The starting design is a nanobody directed at the TRAM domain of RimO, the ribosomal protein uS12 methylthiotransferase of Hydrogenovibrio crunogenus.

Target: QAKIGKTIQVLVDEVDEEGAIARSKADAPEIDGMVFIPEGHHLNPGDFVEVEVFAADEYDLWATPVG

Starting design: QVQLVESGGGLVQAGDSLRLSCAASGRLGIGLRIAWFRQAPGKEREFVAAILWSTGRTYYADSVRGRFTISKDNAKNTVNLRMNSLKSEDTAIYYCAAANAFYAYNPSDPNLYDYWGQGTQVTVSS

Here is the predicted structure of the unmutated complex.
Amino acid sequence: QAKIGKTIQVLVDEVDEEGAIARSKADAPEIDGMVFIPEGHHLNPGDFVEVEVFAADEYDLWATPVG
Amino acid sequence: QVQLVESGGGLVQAGDSLRLSCAASGRLGIGLRIAWFRQAPGKEREFVAAILWSTGRTYYADSVRGRFTISKDNAKNTVNLRMNSLKSEDTAIYYCAAANAFYAYNPSDPNLYDYWGQGTQVTVSS
């Protein structure tokens, strides 16, 4: 949707071998869902990372790490 | 692999409450999303509610918002659906389903759920 293609900063909540689950920072109030990061297994919980959104639905975002 | 077993269905009267349970076993990774779908005779499977196992994030269909509550029990590895203020249109077979949320971009699309229970019948009489 409007978020696809944008780079956002997220706080990583959990990580396993399939990816990471994060939350967007509260400077985007319309984003109240999860950010799923496939192939985010190298990230660490508690990190603030930049990600580029590649998919979205009315609830959540899917993104890939930048850089 | 995830295995799902539903329980708690039955016959109730309109206005009653009922609690369904979905016992999950196998690999319960952080991307596990467990959902309830329901199917009435002659109708397509309809999304009811879902929960992300790792964070407890919940999702509801508009038709049940405010009446149904999905929750999880980490100690028992169960997902529960508390159904209040039941109506005759809630009559259906209720299915528990699981998807990997990293790749299932739509919690309401039954085609994105890889694992399904056998279903439990809920019948609401007037």
């Amino acid at each position: 949707q409007a978020k696809i293609g944008k780079t956002i900063q997220v706080l990583v909540d959990e990580v396993d071998e399939e990816g990471a689950i994060a939350r967007s920072k509260a400077d985007a109030p319309e984003i109240d869902g999860m950010v799923f990061i496939p192939e985010g297994h190298h990230l660490n919980p508690g990190d603030f990372v930049e990600v580029e959104v590649f998919a979205a639905d009315e609830y959540d975002l899917w993104a890939t790490p930048v850089g | 692999q995830v295995q799902l077993v539903e329980s708690g269905g039955g016959l109730v009267q309109a206005g009653d409450s009922l609690r369904l349970s979905c016992a999950a076993s196998g690999r319960l990774g952080i991307g596990l999303r467990i959902a309830w779908f329901r199917q009435a005779p002659g109708k397509e499977r309809e999304f009811v509610a879902a929960i992300l196992w790792s964070t407890g994030r919940t999702y509801y269909a508009d038709s049940v918002r405010g009446r149904f509550t999905i929750s999880k029990d980490n100690a028992k590895n169960t997902v529960n659906l508390r159904m209040n203020s039941l109506k005759s249109e809630d009559t259906a077979i209720y299915y528990c389903a699981a998807a990997n949320a990293f790749y299932a971009y739509n919690p309401s699309d039954p085609n994105l759920y890889d694992y399904w229970g056998q279903g439990t019948q809920v019948t609401v009489s007037s």

All structures and binding effects here come from computation, not experiment. Numbering runs sequentially along each chain, without an antibody scheme.

In the binder's CDR3, Phe102 lies against target residues Glu18 to Ile21 and Phe36 to Pro38. In CDR2, Leu52, Thr55 and Arg57 gather around target Met34, while CDR1's Ile30 rests along target Glu14 to Asp16. Each variant is compared with the template, the best design so far.

What does p.Ala99Val + p.Tyr105Pro + p.Leu112Glu do?

Prediction: The variant ranks lower. Tyr105 touches target Phe54, Ala55 and Trp62, whereas proline keeps only Trp62. Binder positions 99 and 112 make no steady contact before or after, and this variant cannot separate the three effects.

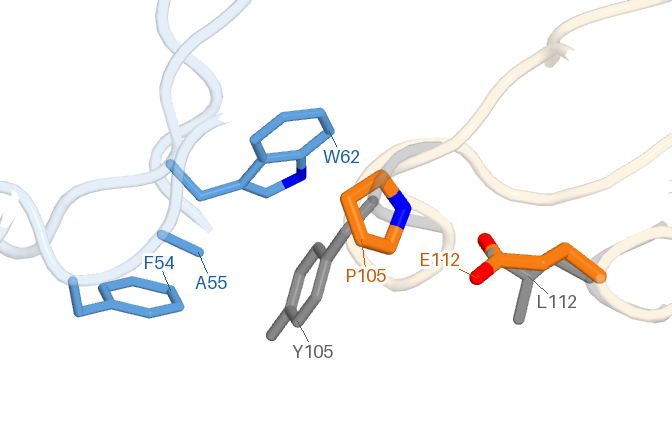
p.Tyr105Pro + p.Leu112Glu, old side chains gray and new ones orange, with target Phe54, Ala55 and Trp62 in blue. Dashes in these pictures mark polar contacts in a single prediction; a bond that most other predictions lack is treated as absent in the text.

How does p.Tyr59Val + p.Phe102Val fare?

Prediction: It is a far poorer predicted binder, with no reliable placement. Valine cannot reproduce binder Tyr59's hydrogen bond to target Asp60 and probably covers less surface than Phe102.

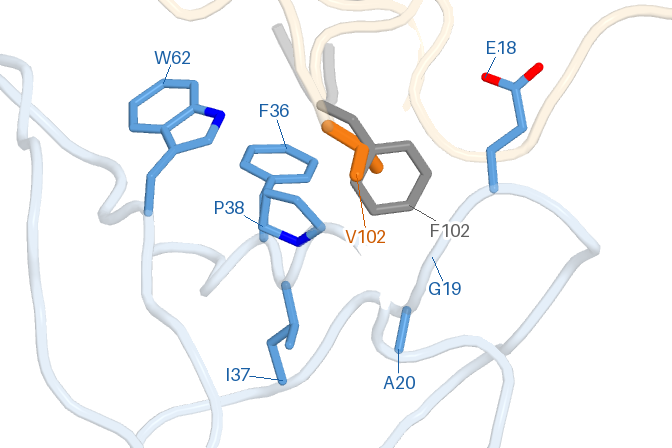
p.Phe102Val beside target Gly19, Phe36 and Pro38.

What about p.Ala101Gly + p.Phe102Trp?

Prediction: The effect is strongly negative, and the pose is uncertain. Glycine removes Ala101's methyl group beside target Phe36 and may loosen the loop, while tryptophan may be too large for Phe102's place.

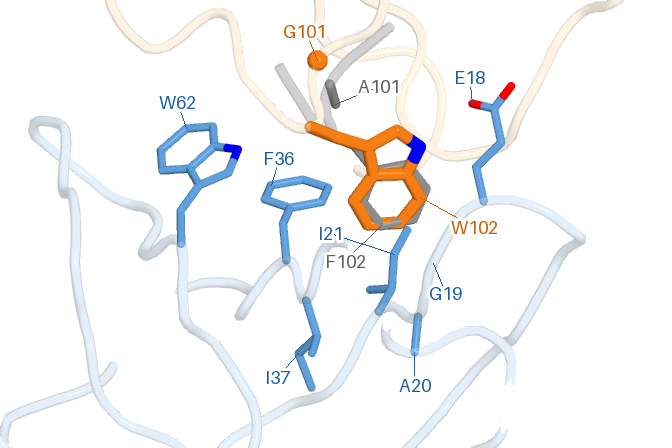
p.Ala101Gly + p.Phe102Trp with target Ile21, Phe36 and Trp62.

Where does p.Ser54Arg + p.Tyr103Asp rank?

Prediction: It ranks lower. Arg54 turns a glancing contact with target Glu14 into a salt bridge, but Asp103 gives up tyrosine's packing against target Pro38. That loss may outweigh the charge pair.

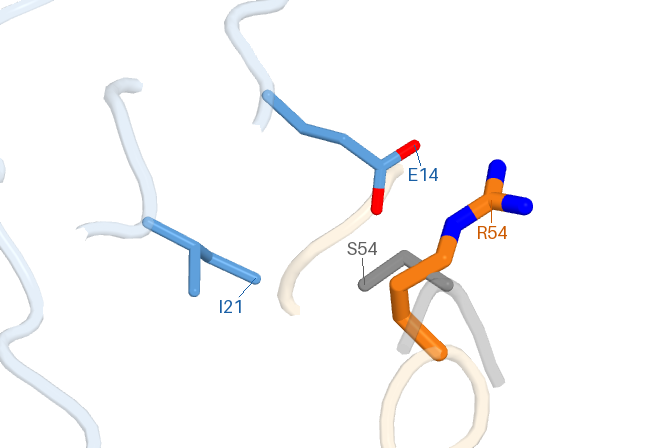
p.Ser54Arg near target Glu14 and Ile21.

What follows from p.Leu52Phe + p.Arg57Met + p.Phe102Asp?

Prediction: The combination is strongly deleterious and cannot be placed confidently. Aspartate plausibly suits Phe102's site poorly, given the nonpolar surface and nearby target Glu18, though both substitutions beside target Met34 may contribute.

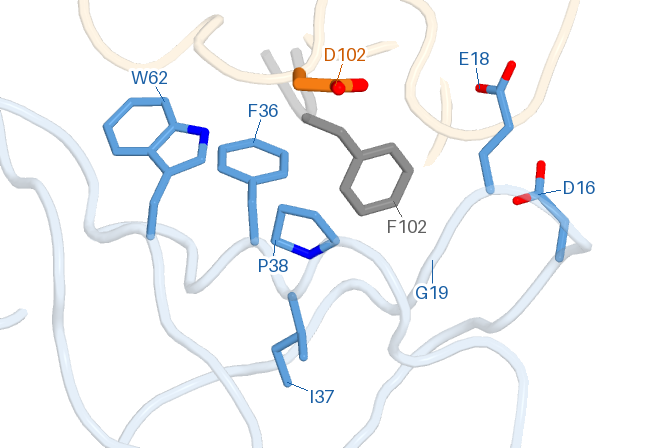
p.Phe102Asp overlaid on the template's pose, with target Asp16, Glu18 and Phe36.

What does p.Tyr105Pro do alone?

Prediction: It is beneficial and becomes the template. Proline keeps target Trp62 while giving up Phe54 and Ala55, so the gain may come from a stiffer loop. The first variant's drop therefore seems to involve p.Ala99Val, p.Leu112Glu or both.

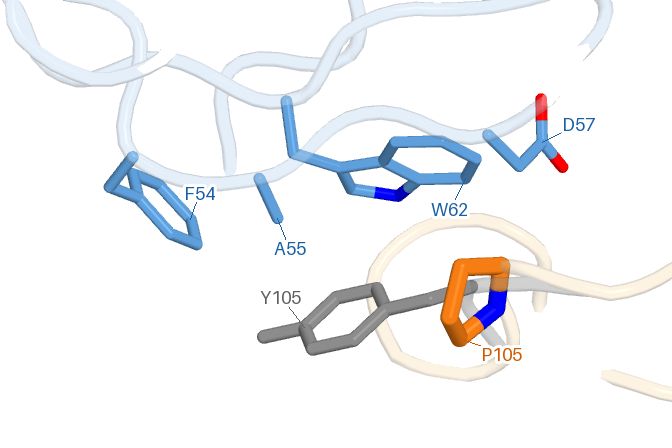
p.Tyr105Pro with target Phe54, Ala55 and Trp62.

How does p.Ala104Phe compare?

Prediction: It ranks far lower. Both residues only graze target Trp62, but binder Tyr103 now loses target Pro38. The added bulk may distort CDR3.

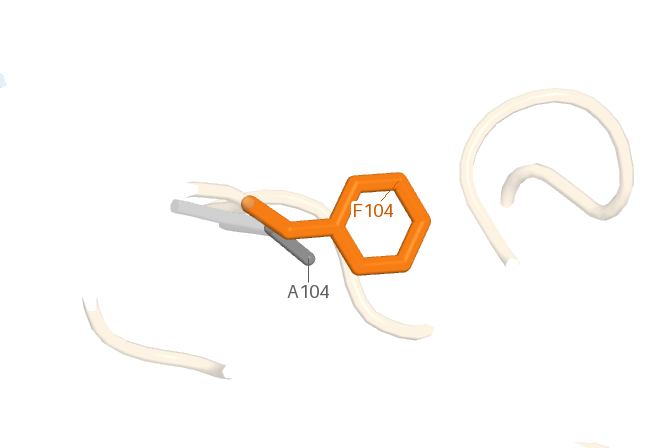
p.Ala104Phe, with no target residue near enough to draw.

What is the effect of p.Ser54Tyr + p.Phe102Tyr?

Prediction: It is strongly negative, and no dependable pose emerges. Phe102's site may not accommodate an added hydroxyl, or Tyr54 may crowd target Glu14 and Ile21, which serine just brushes.

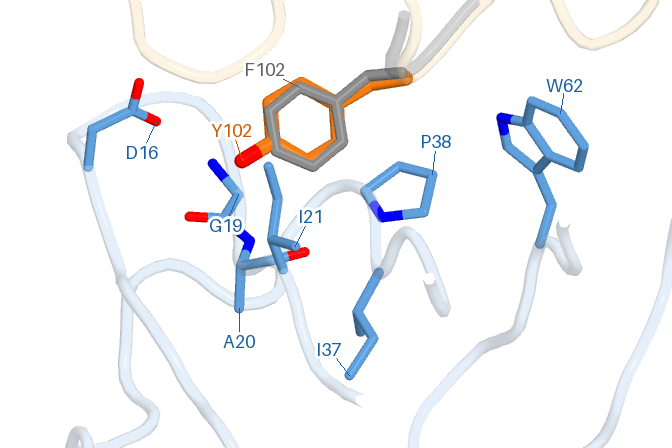
p.Phe102Tyr among target Ala20, Ile21 and Ile37.

And p.Tyr59Arg + p.Phe102Met?

Prediction: This is a poorer predicted binder. Arg59 exchanges the hydrogen bond to target Asp60 for a salt bridge to target Asp57. Met102 keeps part of the ring's footprint but loses target Glu18, Ile21 and Ile37, suggesting that a flexible chain fills the site less well.

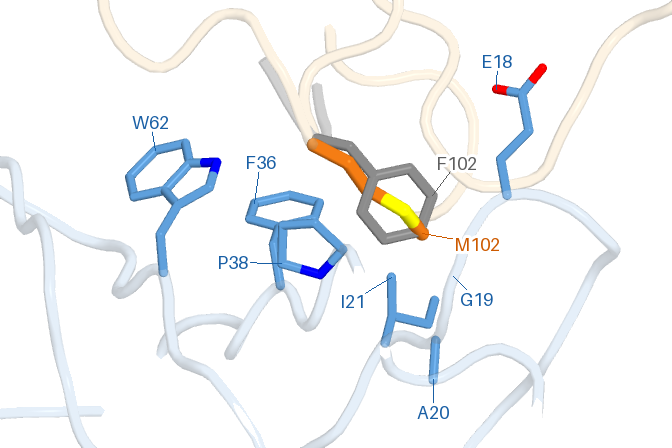
p.Phe102Met with target Ala20, Phe36 and Pro38.

What comes of p.Tyr59Glu + p.Ala101Leu + p.Asn106Leu?

Prediction: The variant ranks far lower. Glu59 loses the bond to target Asp60 and sits near target Asp57, where like charges probably repel. Leu101 keeps alanine's contacts without adding any, and Leu106 loses a faint touch on that same Asp57.

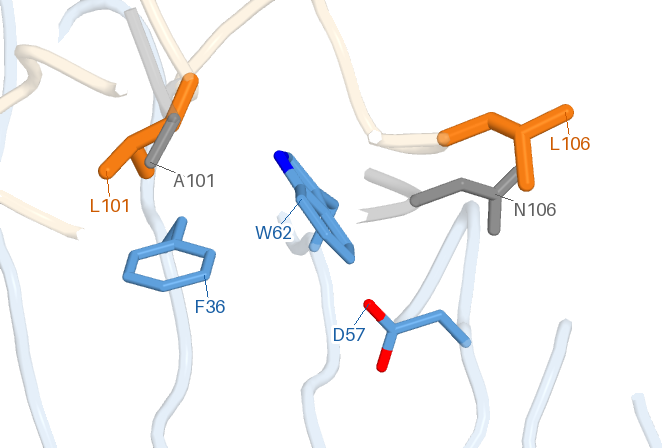
p.Ala101Leu + p.Asn106Leu with target Phe36, Asp57 and Trp62.

How does p.Thr55Val + p.Asn106His fare?

Prediction: It ranks higher, and both substitutions are carried forward. Where asparagine hardly reaches target Asp57, His106 lies against it, makes a backbone hydrogen bond there and also bonds to target Glu58. Val55 touches target Met34 more lightly than threonine does. Histidine looks the likelier contributor, but neither is tested alone.

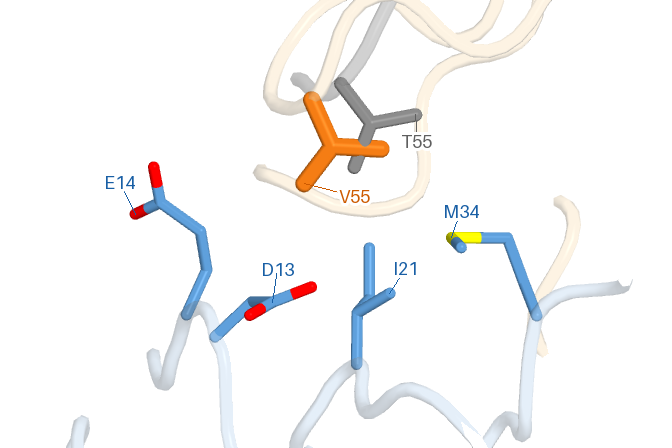
p.Thr55Val near target Glu14, Ile21 and Met34.

What about p.Ser54Gly + p.Arg57His + p.Ser108Ala?

Prediction: The effect is positive, and all three join the template. His57 retains arginine's contact with target Met34, and Ala108 makes no steady contact. Binder Val55 gains a backbone hydrogen bond to target Glu14, perhaps because the neighbouring glycine lets CDR2 settle closer.

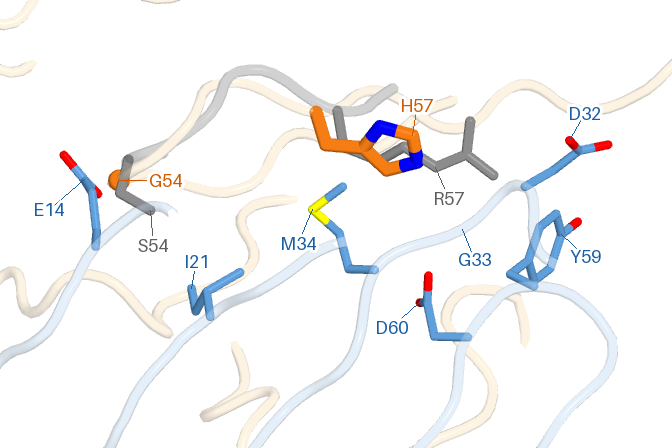
p.Ser54Gly + p.Arg57His with target Glu14, Met34 and Asp60.

Where does p.Ile30Tyr + p.Leu52Ile + p.His57Phe rank?

Prediction: It ranks lower. Tyr30 loses target Ile21 and Ile52 loses target Met34, although Phe57 reaches target Gly33 as well as Met34. The lost nonpolar packing may matter more than the addition.

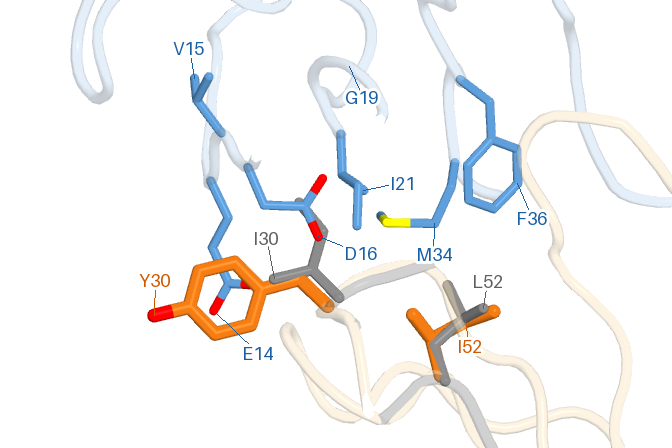
p.Ile30Tyr + p.Leu52Ile with target Asp16, Ile21 and Met34.

What does p.Phe102Arg do?

Prediction: It is strongly deleterious. Arginine forms salt bridges with target Asp16 and Glu18 but abandons target Ala20, Ile21, Ile37 and Pro38, and binder Val55 loses its backbone bond. Charge pairing apparently cannot replace the ring's fit.

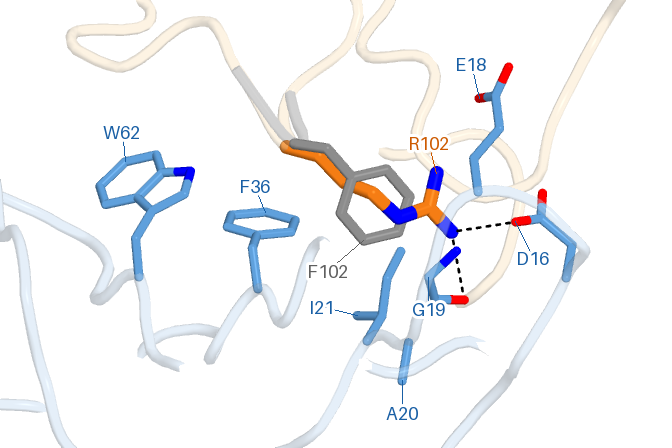
p.Phe102Arg with target Asp16, Glu18 and Phe36.

How does p.Arg27Tyr + p.Ile30Asn + p.Gly31Phe compare?

Prediction: It is a far poorer predicted binder. Phe31 takes over Ile30's patch, Asn30 holds only target Glu14, and Tyr27 makes no steady contact. Binder Leu52 loses target Met34 and Phe36, suggesting that the altered CDR1 displaces CDR2.

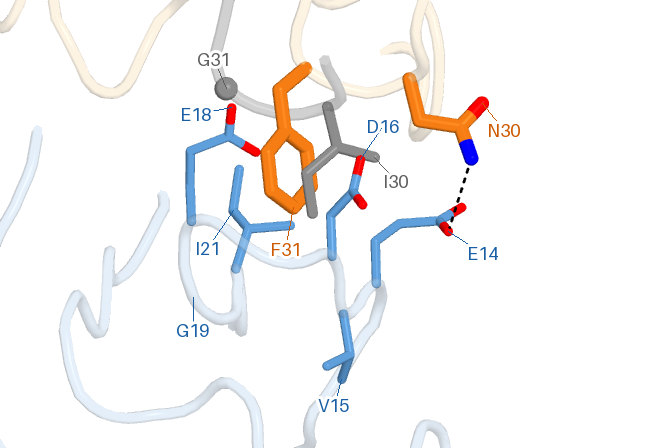
p.Ile30Asn + p.Gly31Phe along target Glu14, Val15 and Asp16.

What follows from p.Gly54Ser + p.His57Arg + p.Ala99Val?

Prediction: The effect is negative. Arg57 adds a salt bridge to target Asp60, yet binder Val55 loses its backbone bond to target Glu14. This fits a role for Gly54, although Val99, still without steady contact, could also contribute.

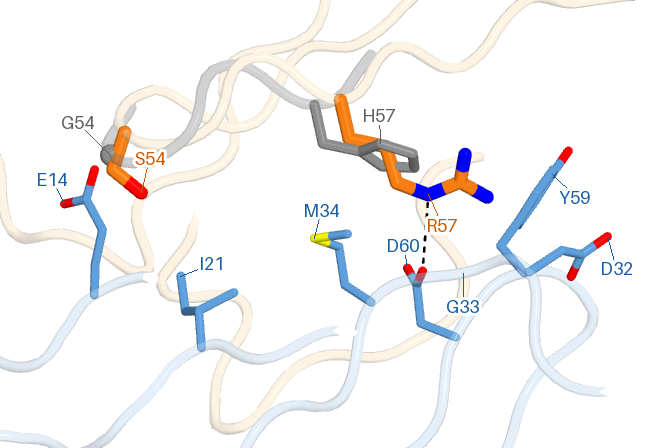
p.Gly54Ser + p.His57Arg with target Glu14, Met34 and Asp60.

And p.Phe102Gly?

Prediction: It ranks far lower. The backbone hydrogen bond to target Trp62 survives, but all the ring's packing disappears, which points to the side chain as this position's main contribution.

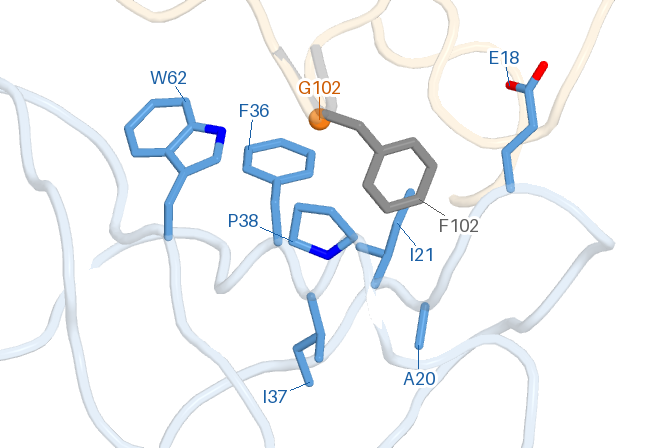
p.Phe102Gly with target Ile21, Phe36 and Trp62.

What does p.Leu52Ile do alone?

Prediction: It is about neutral, and the template keeps leucine. Isoleucine holds target Phe36 and loses Met34 at little apparent cost. The earlier drop with this substitution thus probably involves p.Ile30Tyr, p.His57Phe or both.

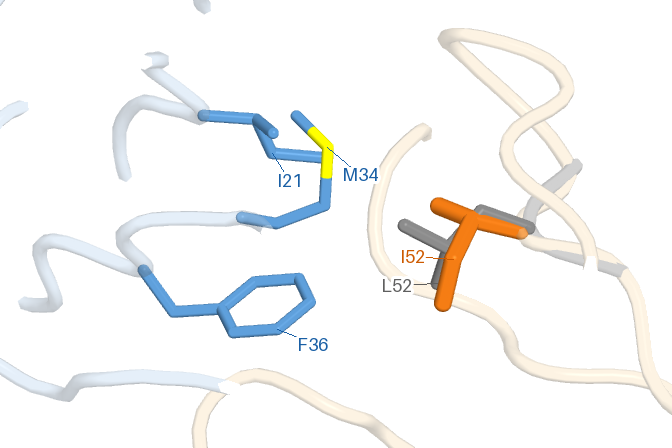
p.Leu52Ile near target Ile21, Met34 and Phe36.

The best design carries p.Ser54Gly + p.Thr55Val + p.Arg57His + p.Tyr105Pro + p.Asn106His + p.Ser108Ala. It ranks far higher than the start, and its interface is confidently predicted.

Final design: QVQLVESGGGLVQAGDSLRLSCAASGRLGIGLRIAWFRQAPGKEREFVAAILWGVGHTYYADSVRGRFTISKDNAKNTVNLRMNSLKSEDTAIYYCAAANAFYAPHPADPNLYDYWGQGTQVTVSS

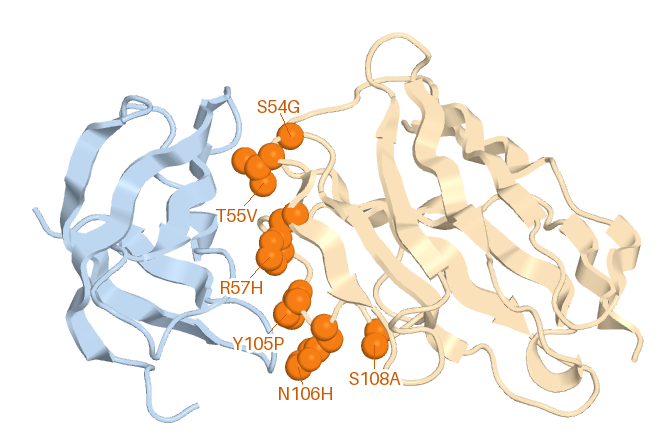
The final complex, target pale blue and binder pale orange, with side chains that differ from the start as orange spheres.

Above all, the predictions favor phenylalanine at binder position 102, against the target surface around Ala20, Ile21 and Phe36. Every variant replacing it ranks lower, though only arginine and glycine are tested alone. Nearby, they favor a small residue at 104 and proline at 105, with Ala101 and Tyr103 retained against target Phe36 and Pro38.

Around this core, the preferred design keeps Ile30 on target Ile21 and accepts leucine or isoleucine at 52 on target Phe36. It meets the target's acidic residues through hydrogen bonds from binder Tyr59, Asn100 and His106, plus backbone bonds at Ile30 and Val55, with Gly54 and His57 favored as part of a combination. The predictions argue against bulk at 104, and more tentatively against bulk at 31 or negative charge at 59 and 103. New salt bridges rescue no variant that also gives up packing or a backbone hydrogen bond.